The target is a KTSC domain-containing protein from Enterobacterales.

Target sequence: MQRQQVSSSRIDSIGYDPQTHTLEIAFHNKDIYQYVGVPESIYKKFISDSVVSKGRFFDGVIKDKFLCRKNK

Starting nanobody (VHH) sequence: EVQLVESGGGLVQPGGSLRLSCAASGFTMSSYDASWVRQAPGKGLEWIGRIDEYGFATYNPSLKSLVTISRDNSKNTLYLQMNSLRAEDTATYYCATMAKGSDDRPKHYWGQGTTVTVSS

In silico complex, binder last:
Amino acid sequence: MQRQQVSSSRIDSIGYDPQTHTLEIAFHNKDIYQYVGVPESIYKKFISDSVVSKGRFFDGVIKDKFLCRKNK
Amino acid sequence: EVQLVESGGGLVQPGGSLRLSCAASGFTMSSYDASWVRQAPGKGLEWIGRIDEYGFATYNPSLKSLVTISRDNSKNTLYLQMNSLRAEDTATYYCATMAKGSDDRPKHYWGQGTTVTVSS
Repeated sequence: MQRQQVSSSRIDSIGYDPQTHTLEIAFHNKDIYQYVGVPESIYKKFISDSVVSKGRFFDGVIKDKFLCRKNK
Repeated sequence: EVQLVESGGGLVQPGGSLRLSCAASGFTMSSYDASWVRQAPGKGLEWIGRIDEYGFATYNPSLKSLVTISRDNSKNTLYLQMNSLRAEDTATYYCATMAKGSDDRPKHYWGQGTTVTVSS
């Protein structure tokens, strides 16, 4: 899955596959997590300029709302 | 301890059907949302669907016509019925849930997976 770099103290990059409904987040500590069942509209909002803090959006909208598994 | 164990995988011919099972122990499965997820070789995770505590299932639109999720609360077991199987359905199939752990925080529990191979 291709990811785009973002400006965040915790998050390095964010990617999404609309066919699988899978959001992938790489953190600066090199952990990579996959979140399943994520609607594309949530991804599009997450990467938009209207979301100033990617970390706060993650904590409020993604974390503990979508089932995830650590990759590797 | 919380455990999820998938079974029912194996070799199936294209066009065939298969029912997978996910037996839960250490918690009551019907108290939480439960999900099926698959991973094809060399690919990322693909969400299949989930069933809520009331028995309502929601599916990935690309798979909705091929799969049915159900639960037997008396056996604490989740099922995935798959029909009209194709080679691209070859994957490891996981059941998973987000339930409270010992520290009273949501935790993500995954089974070890069961492998389905669709080949003529």

All structures and effects on binding described here are computed, and none has been checked by experiment.

The first design combines p.Thr97Phe and p.Met98Asn in the binder's CDR3 and is strongly disfavored by the calculation relative to the starting baseline. Binder Thr97 originally grazes target Leu67, while binder Met98 rests against target Asp64 and Lys65. The edited binder has no reliable modeled placement, and the effects of the two edits cannot be separated.

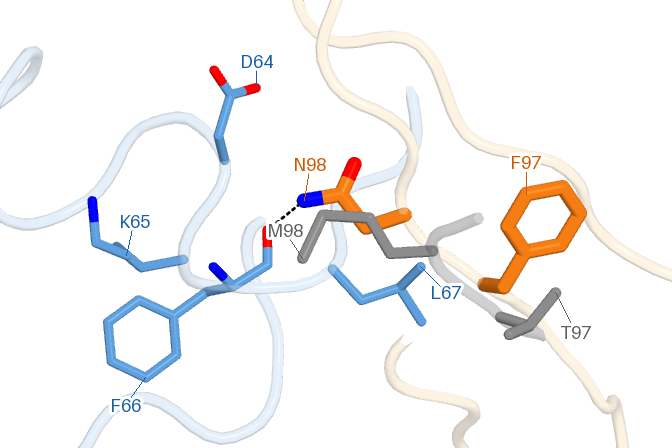
Edits p.Thr97Phe and p.Met98Asn, with old side chains in gray, new ones in orange, and target Asp64, Lys65, Phe66 and Leu67 in blue. Each close-up shows one of several predicted models, with close polar atoms joined by dashes; some don't hold up in repeat predictions, and the text doesn't count them.

The single CDR3 edit p.Ala96Val is strongly disfavored. The methyl group of binder Ala96 sits against target Leu67, and valine yields no dependable complex. Both side chains are nonpolar, so a lack of room for the branched one is a plausible cause.

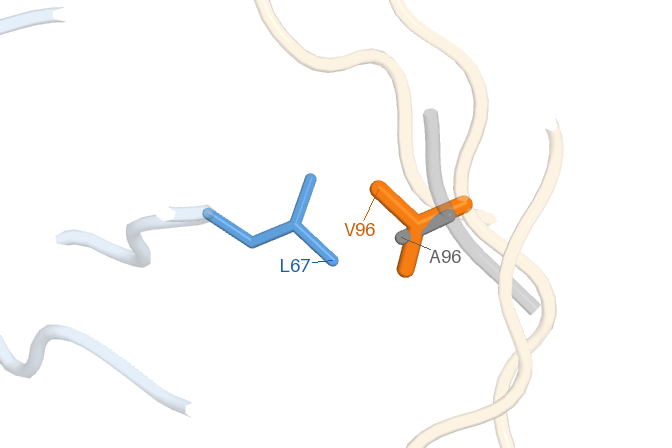
Edit p.Ala96Val beside target Leu67.

Pairing p.Ser35Met in CDR1 with p.Ala96Ser is also heavily disfavored. In the baseline, target Leu67 meets binder Ala96 and only brushes binder Ser35; after the edits, the binding arrangement is uncertain. A hydroxyl may suit the leucine poorly, although the longer methionine could also be responsible.

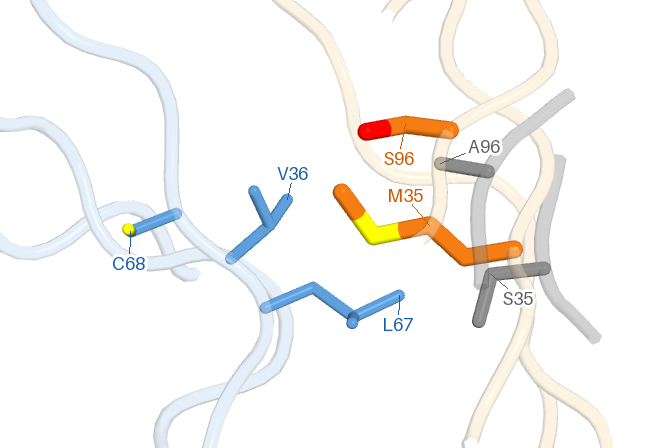
Edits p.Ser35Met and p.Ala96Ser with target Val36, Leu67 and Cys68.

With p.Ser35Asp and p.Ala96Val, the design is disfavored by a wide margin. Both positions start next to target Leu67, and no convincing complex emerges. Valine alone already produces a large loss, so this says little about the aspartate.

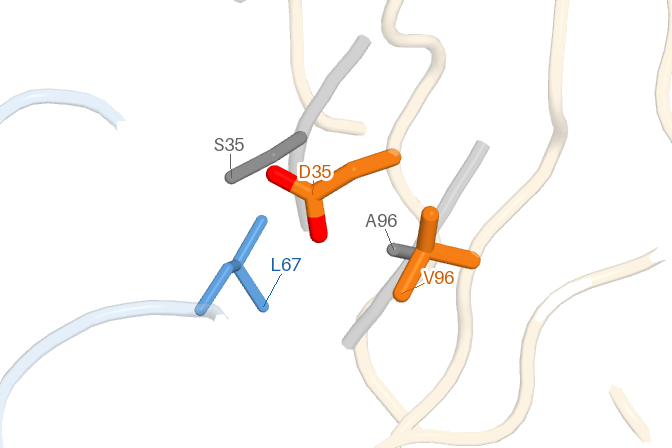
Edits p.Ser35Asp and p.Ala96Val near target Leu67.

On its own, p.Met98Asn is strongly disfavored by the calculation. The flexible methionine lies along target Asp64 and Lys65, whereas the asparagine variant cannot be placed reliably. A short polar amide probably cannot cover the same surface, and this edit would suffice to explain the first design's result.

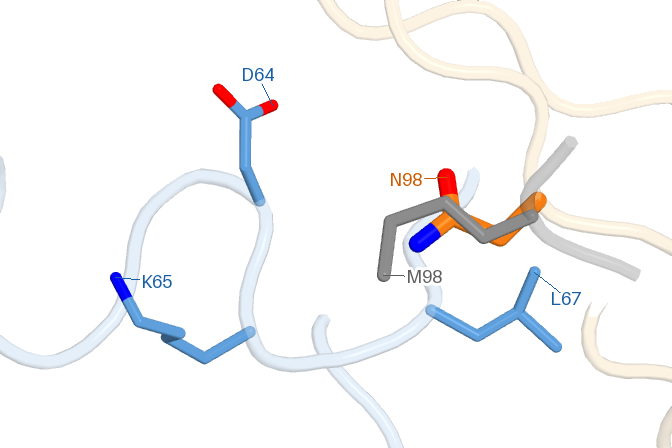
Edit p.Met98Asn with target Asp64, Lys65 and Leu67.

The CDR3 combination of p.Ala96Lys and p.Pro106Asn is disfavored. Binder Ala96 and Pro106 contact target Leu67 and Asp64, respectively, but neither replacement keeps a consistent contact. The binder also docks differently, so the result reflects more than a local change.

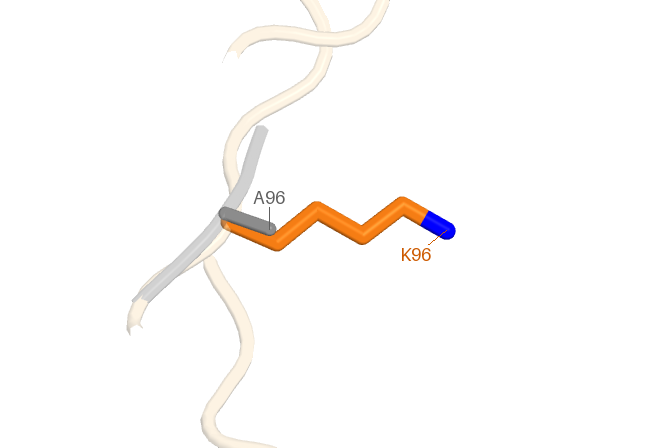
Edit p.Ala96Lys, with the old binder superimposed on the new pose and no target residue near enough to draw.

Introducing p.Ser35Ile with the CDR3 edit p.His108Thr is strongly disfavored. Binder His108 lies against target Leu67 and Cys68 and hydrogen-bonds to the latter's backbone, while binder Ser35 is peripheral. The variant has no trustworthy placement. Threonine may be too short to replace the histidine, but the isoleucine could contribute too.

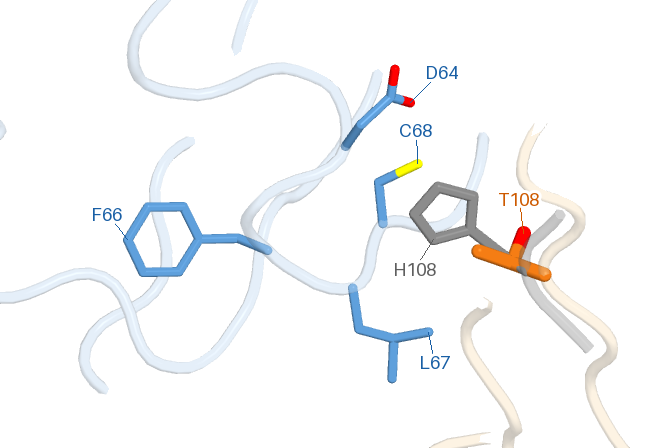
Edit p.His108Thr with target Asp64, Phe66, Leu67 and Cys68.

The CDR1 combination of p.Met29Ile and p.Ser30Gly is favored by the calculation, and both edits enter the baseline. Neither position touches the target consistently before or after, so the contacts do not explain the gain. An indirect effect on loop shape is possible.

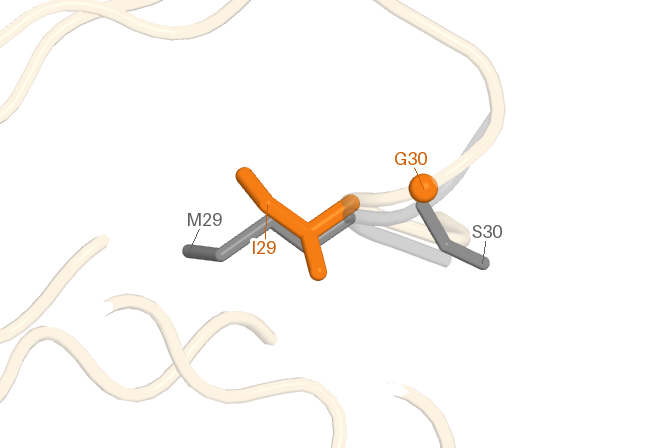
Edits p.Met29Ile and p.Ser30Gly, with no target residue near enough to draw.

Against this baseline, p.Met98Arg with p.Pro106Lys is strongly disfavored. Binder Arg98 trades methionine's contacts with target Asp64 and Lys65 for a hydrogen bond to the Asp64 backbone and contact with target Leu67. Binder Lys106 loses proline's contact with Asp64, despite a complementary charge. In the binder framework, Leu45 loses its backbone hydrogen bond to target Gln34, and Trp47 and Tyr94 separate from target His21 and Arg69, respectively.

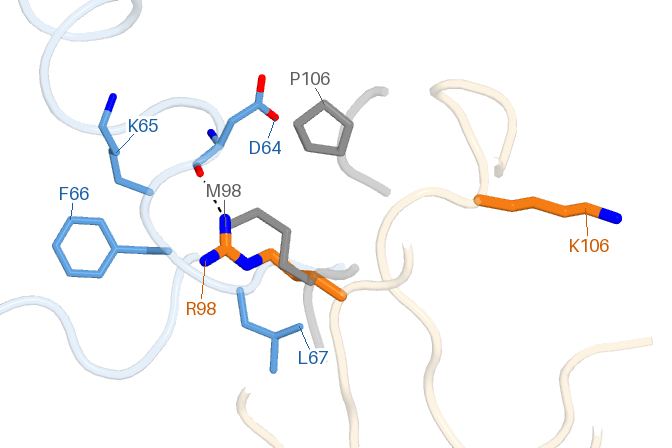
Edits p.Met98Arg and p.Pro106Lys with target Asp64, Lys65, Phe66 and Leu67.

The single edit p.Pro106Arg is essentially neutral and is not retained. Unlike proline, arginine makes no lasting contact with target Asp64. The bond from binder Leu45 to target Gln34 and the contact of binder Tyr94 with target Arg69 disappear again, while binder Met98 gains target Phe66. Tolerance of a positive charge here suggests that the preceding loss owes more to p.Met98Arg.

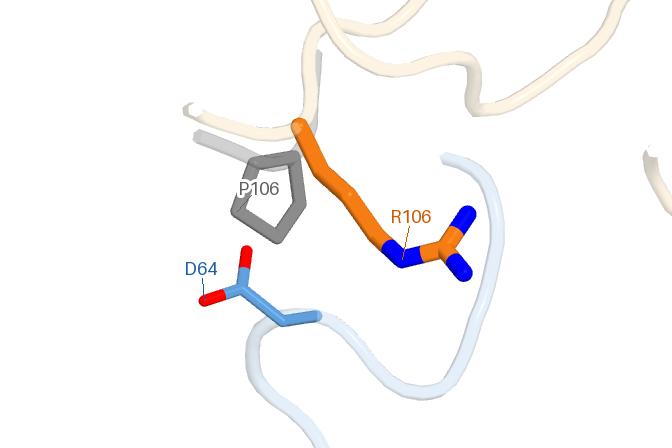
Edit p.Pro106Arg beside target Asp64.

Together, p.Ala96Ile and p.His108Leu are heavily disfavored. Both original residues meet target Leu67, and the aliphatic replacements give no well-defined complex. Crowding at binder position 96 and removal of histidine's hydrogen bond to target Cys68 are both plausible causes.

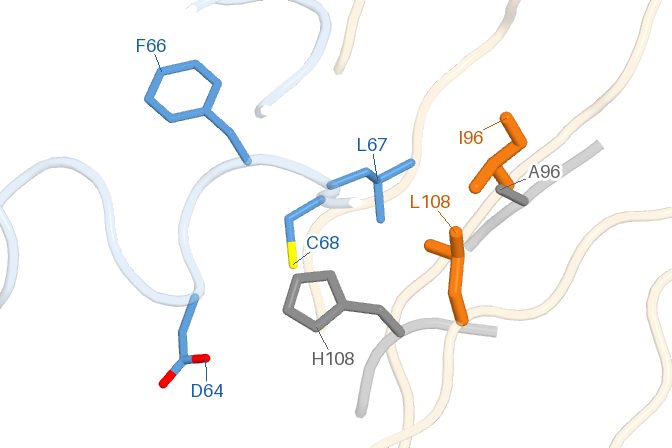
Edits p.Ala96Ile and p.His108Leu with target Asp64, Phe66, Leu67 and Cys68.

The design carrying p.Pro106Asn and p.His108Val is strongly disfavored. Binder Asn106 replaces proline's packing with a hydrogen bond to the backbone of target Asp64. Binder Val108 still reaches target Leu67 but neither touches nor bonds to target Cys68, which may account for part of the loss. Binder Met98 also exchanges target Lys65 for Phe66, and binder Leu45 no longer rests against target Gln34.

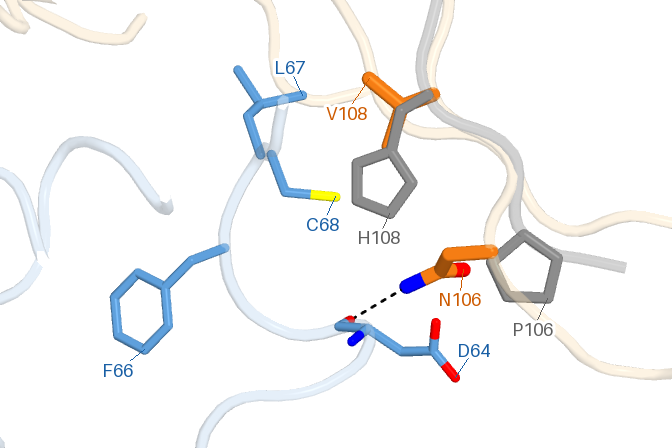
Edits p.Pro106Asn and p.His108Val with target Asp64, Phe66, Leu67 and Cys68.

Combining p.Pro106Asp and p.His108Ile is likewise disfavored by a large margin. Binder Asp106 puts a negative charge near target Asp64, where repulsion is likely, and binder Ile108 keeps target Leu67 but loses Cys68. The hydrogen bond from binder Gln39 to target Arg69 also goes, as does the packing of binder Leu45 and Met98 against target Gln34 and Lys65, respectively.

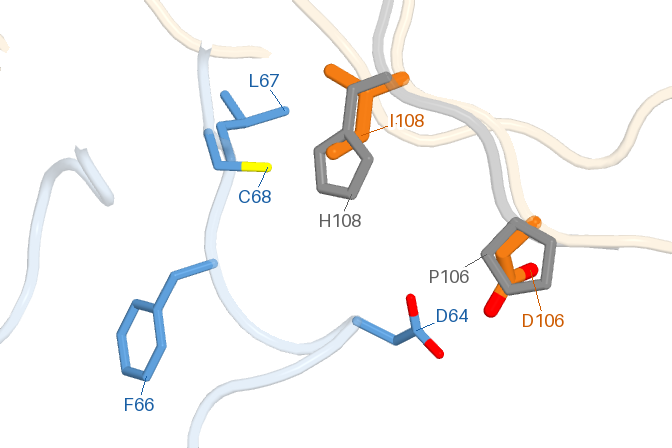
Edits p.Pro106Asp and p.His108Ile with target Asp64, Phe66, Leu67 and Cys68.

The pair p.Ser35Tyr and p.Pro106Tyr is neither favored nor disfavored, leaving the baseline unchanged. Binder Tyr35 meets target Leu67 more fully than serine does, and binder Tyr106 preserves the contact with target Asp64. Both positions can thus accommodate a large ring, at least together, without a net predicted benefit.

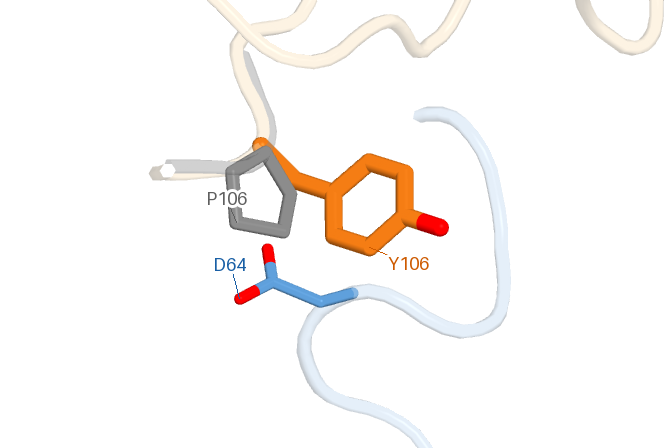
Edit p.Pro106Tyr beside target Asp64.

With p.Thr97Ser and p.His108Leu, the design is strongly disfavored. No reliable complex remains to show new contacts. Binder Thr97 only skims target Leu67, whereas leucine cannot form histidine's side-chain hydrogen bond to target Cys68, making p.His108Leu the likelier, though unisolated, cause.

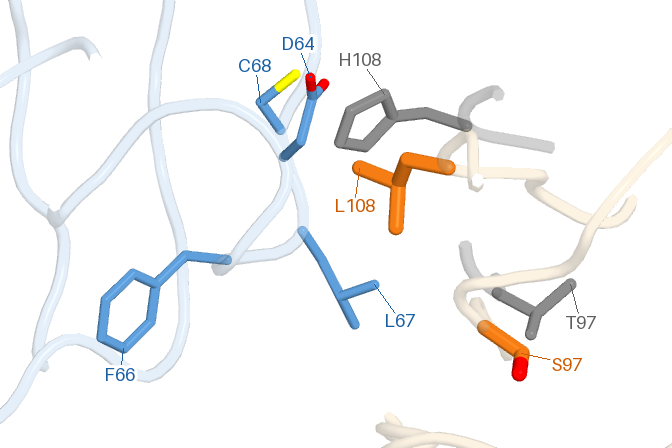
Edits p.Thr97Ser and p.His108Leu with target Asp64, Phe66, Leu67 and Cys68.

Pairing p.Ser35Met with p.Ala96Leu is heavily disfavored by the calculation. Two small binder residues beside target Leu67 become bulky, and the docking becomes uncertain. This again fits limited space at binder position 96.

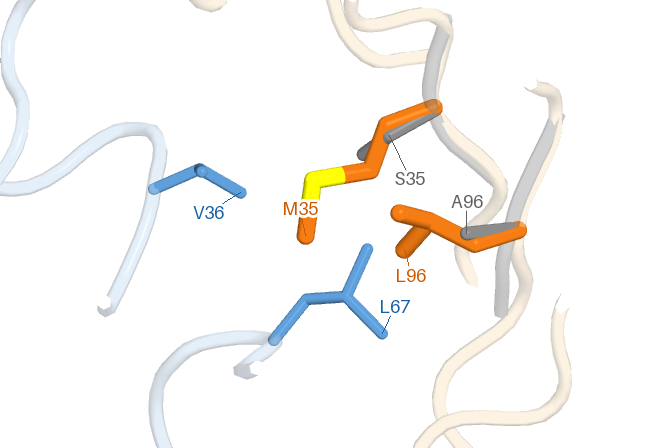
Edits p.Ser35Met and p.Ala96Leu near target Val36 and Leu67, with the variant superimposed on the earlier design's pose.

The single edit p.Pro106Ile is favored and joins the baseline. Isoleucine keeps proline's contact with target Asp64, while binder His108 gains a hydrogen bond to that aspartate and binder Met98 reaches target Phe66. Isoleucine may let CDR3 settle more closely against this target loop. The Phe66 contact also appears in neutral and disfavored designs, so it does not ensure a gain.

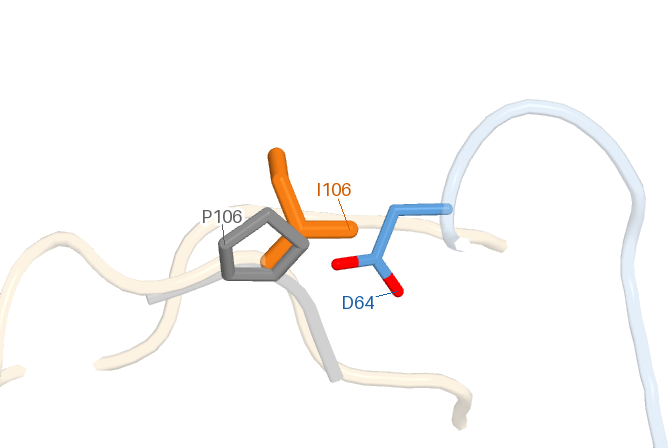
Edit p.Pro106Ile beside target Asp64.

Combining p.Asp33Thr in CDR1 with p.Asp52Asn in CDR2 is favored, and both edits are carried forward. Neither position has a persistent target contact in either form, although binder Trp110 recovers a contact with target Leu67 seen in the starting design. Removing two negative charges may help indirectly, but the contacts establish neither the mechanism nor which edit matters.

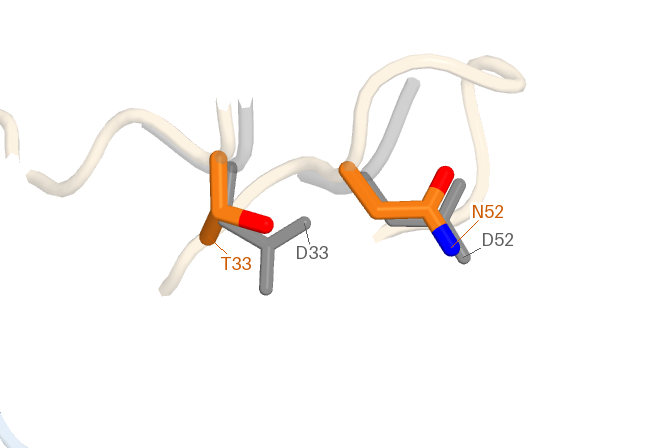
Edits p.Asp33Thr and p.Asp52Asn, with no target residue near enough to draw.

The design with p.Ser35Leu and p.Ala96Leu is strongly disfavored against the updated baseline. Leucines replace the small binder residues next to target Leu67, and the complex can no longer be modeled with confidence. Crowding at binder position 96 remains a reasonable inference.

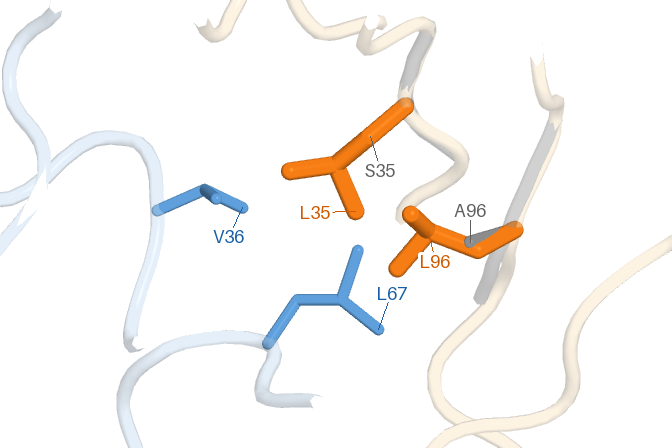
Edits p.Ser35Leu and p.Ala96Leu near target Val36 and Leu67, with the variant superimposed on the earlier design's pose.

The best design overall carries p.Met29Ile, p.Ser30Gly, p.Asp33Thr, p.Asp52Asn and p.Pro106Ile. The calculation strongly favors it over the starting nanobody and predicts its interface with confidence.

Final sequence: EVQLVESGGGLVQPGGSLRLSCAASGFTIGSYTASWVRQAPGKGLEWIGRINEYGFATYNPSLKSLVTISRDNSKNTLYLQMNSLRAEDTATYYCATMAKGSDDRIKHYWGQGTTVTVSS

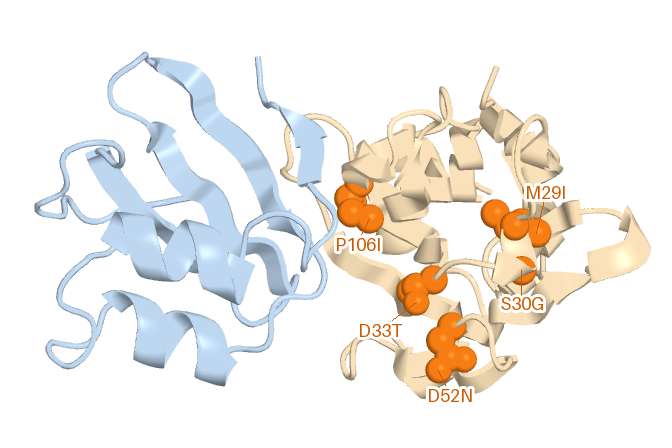
The whole final complex, with the target in pale blue, the binder in pale orange, and side chains that differ from the start as orange spheres.

The predictions favor a binder that covers target Asp64 through Arg69 with CDR3 and the adjoining framework. Binder Ala96 supplies a small nonpolar contact to target Leu67, and the long, flexible binder Met98 spans target Asp64 through Leu67. Binder His108 and Trp110 offer rings that both lie against target Leu67 and Cys68 and hydrogen-bond to the Cys68 backbone, with the histidine also bonding to target Asp64. Binder position 106 is more permissive, and nonpolar isoleucine is its favored replacement.

Other framework residues, which no edit probes, complete the modeled interface. Binder Val37, Leu45 and Trp47 form a hydrophobic surface around target Val36, and binder Gln39 and Tyr94 engage target Arg69. Hydrogen bonds involving backbone atoms link binder Leu45, Trp47, Arg50 and Asn60 to a patch comprising target Gln19, Thr20, Thr22, Gln34 and Gly37.

On the binder, the predictions argue against enlarging Ala96 or making Met98 polar. They also disfavor replacing His108 or placing an acidic residue at position 106, although that evidence comes only from paired edits. They favor keeping the central contacts intact while adjusting position 106 and the CDR1 and CDR2 residues outside the contact surface.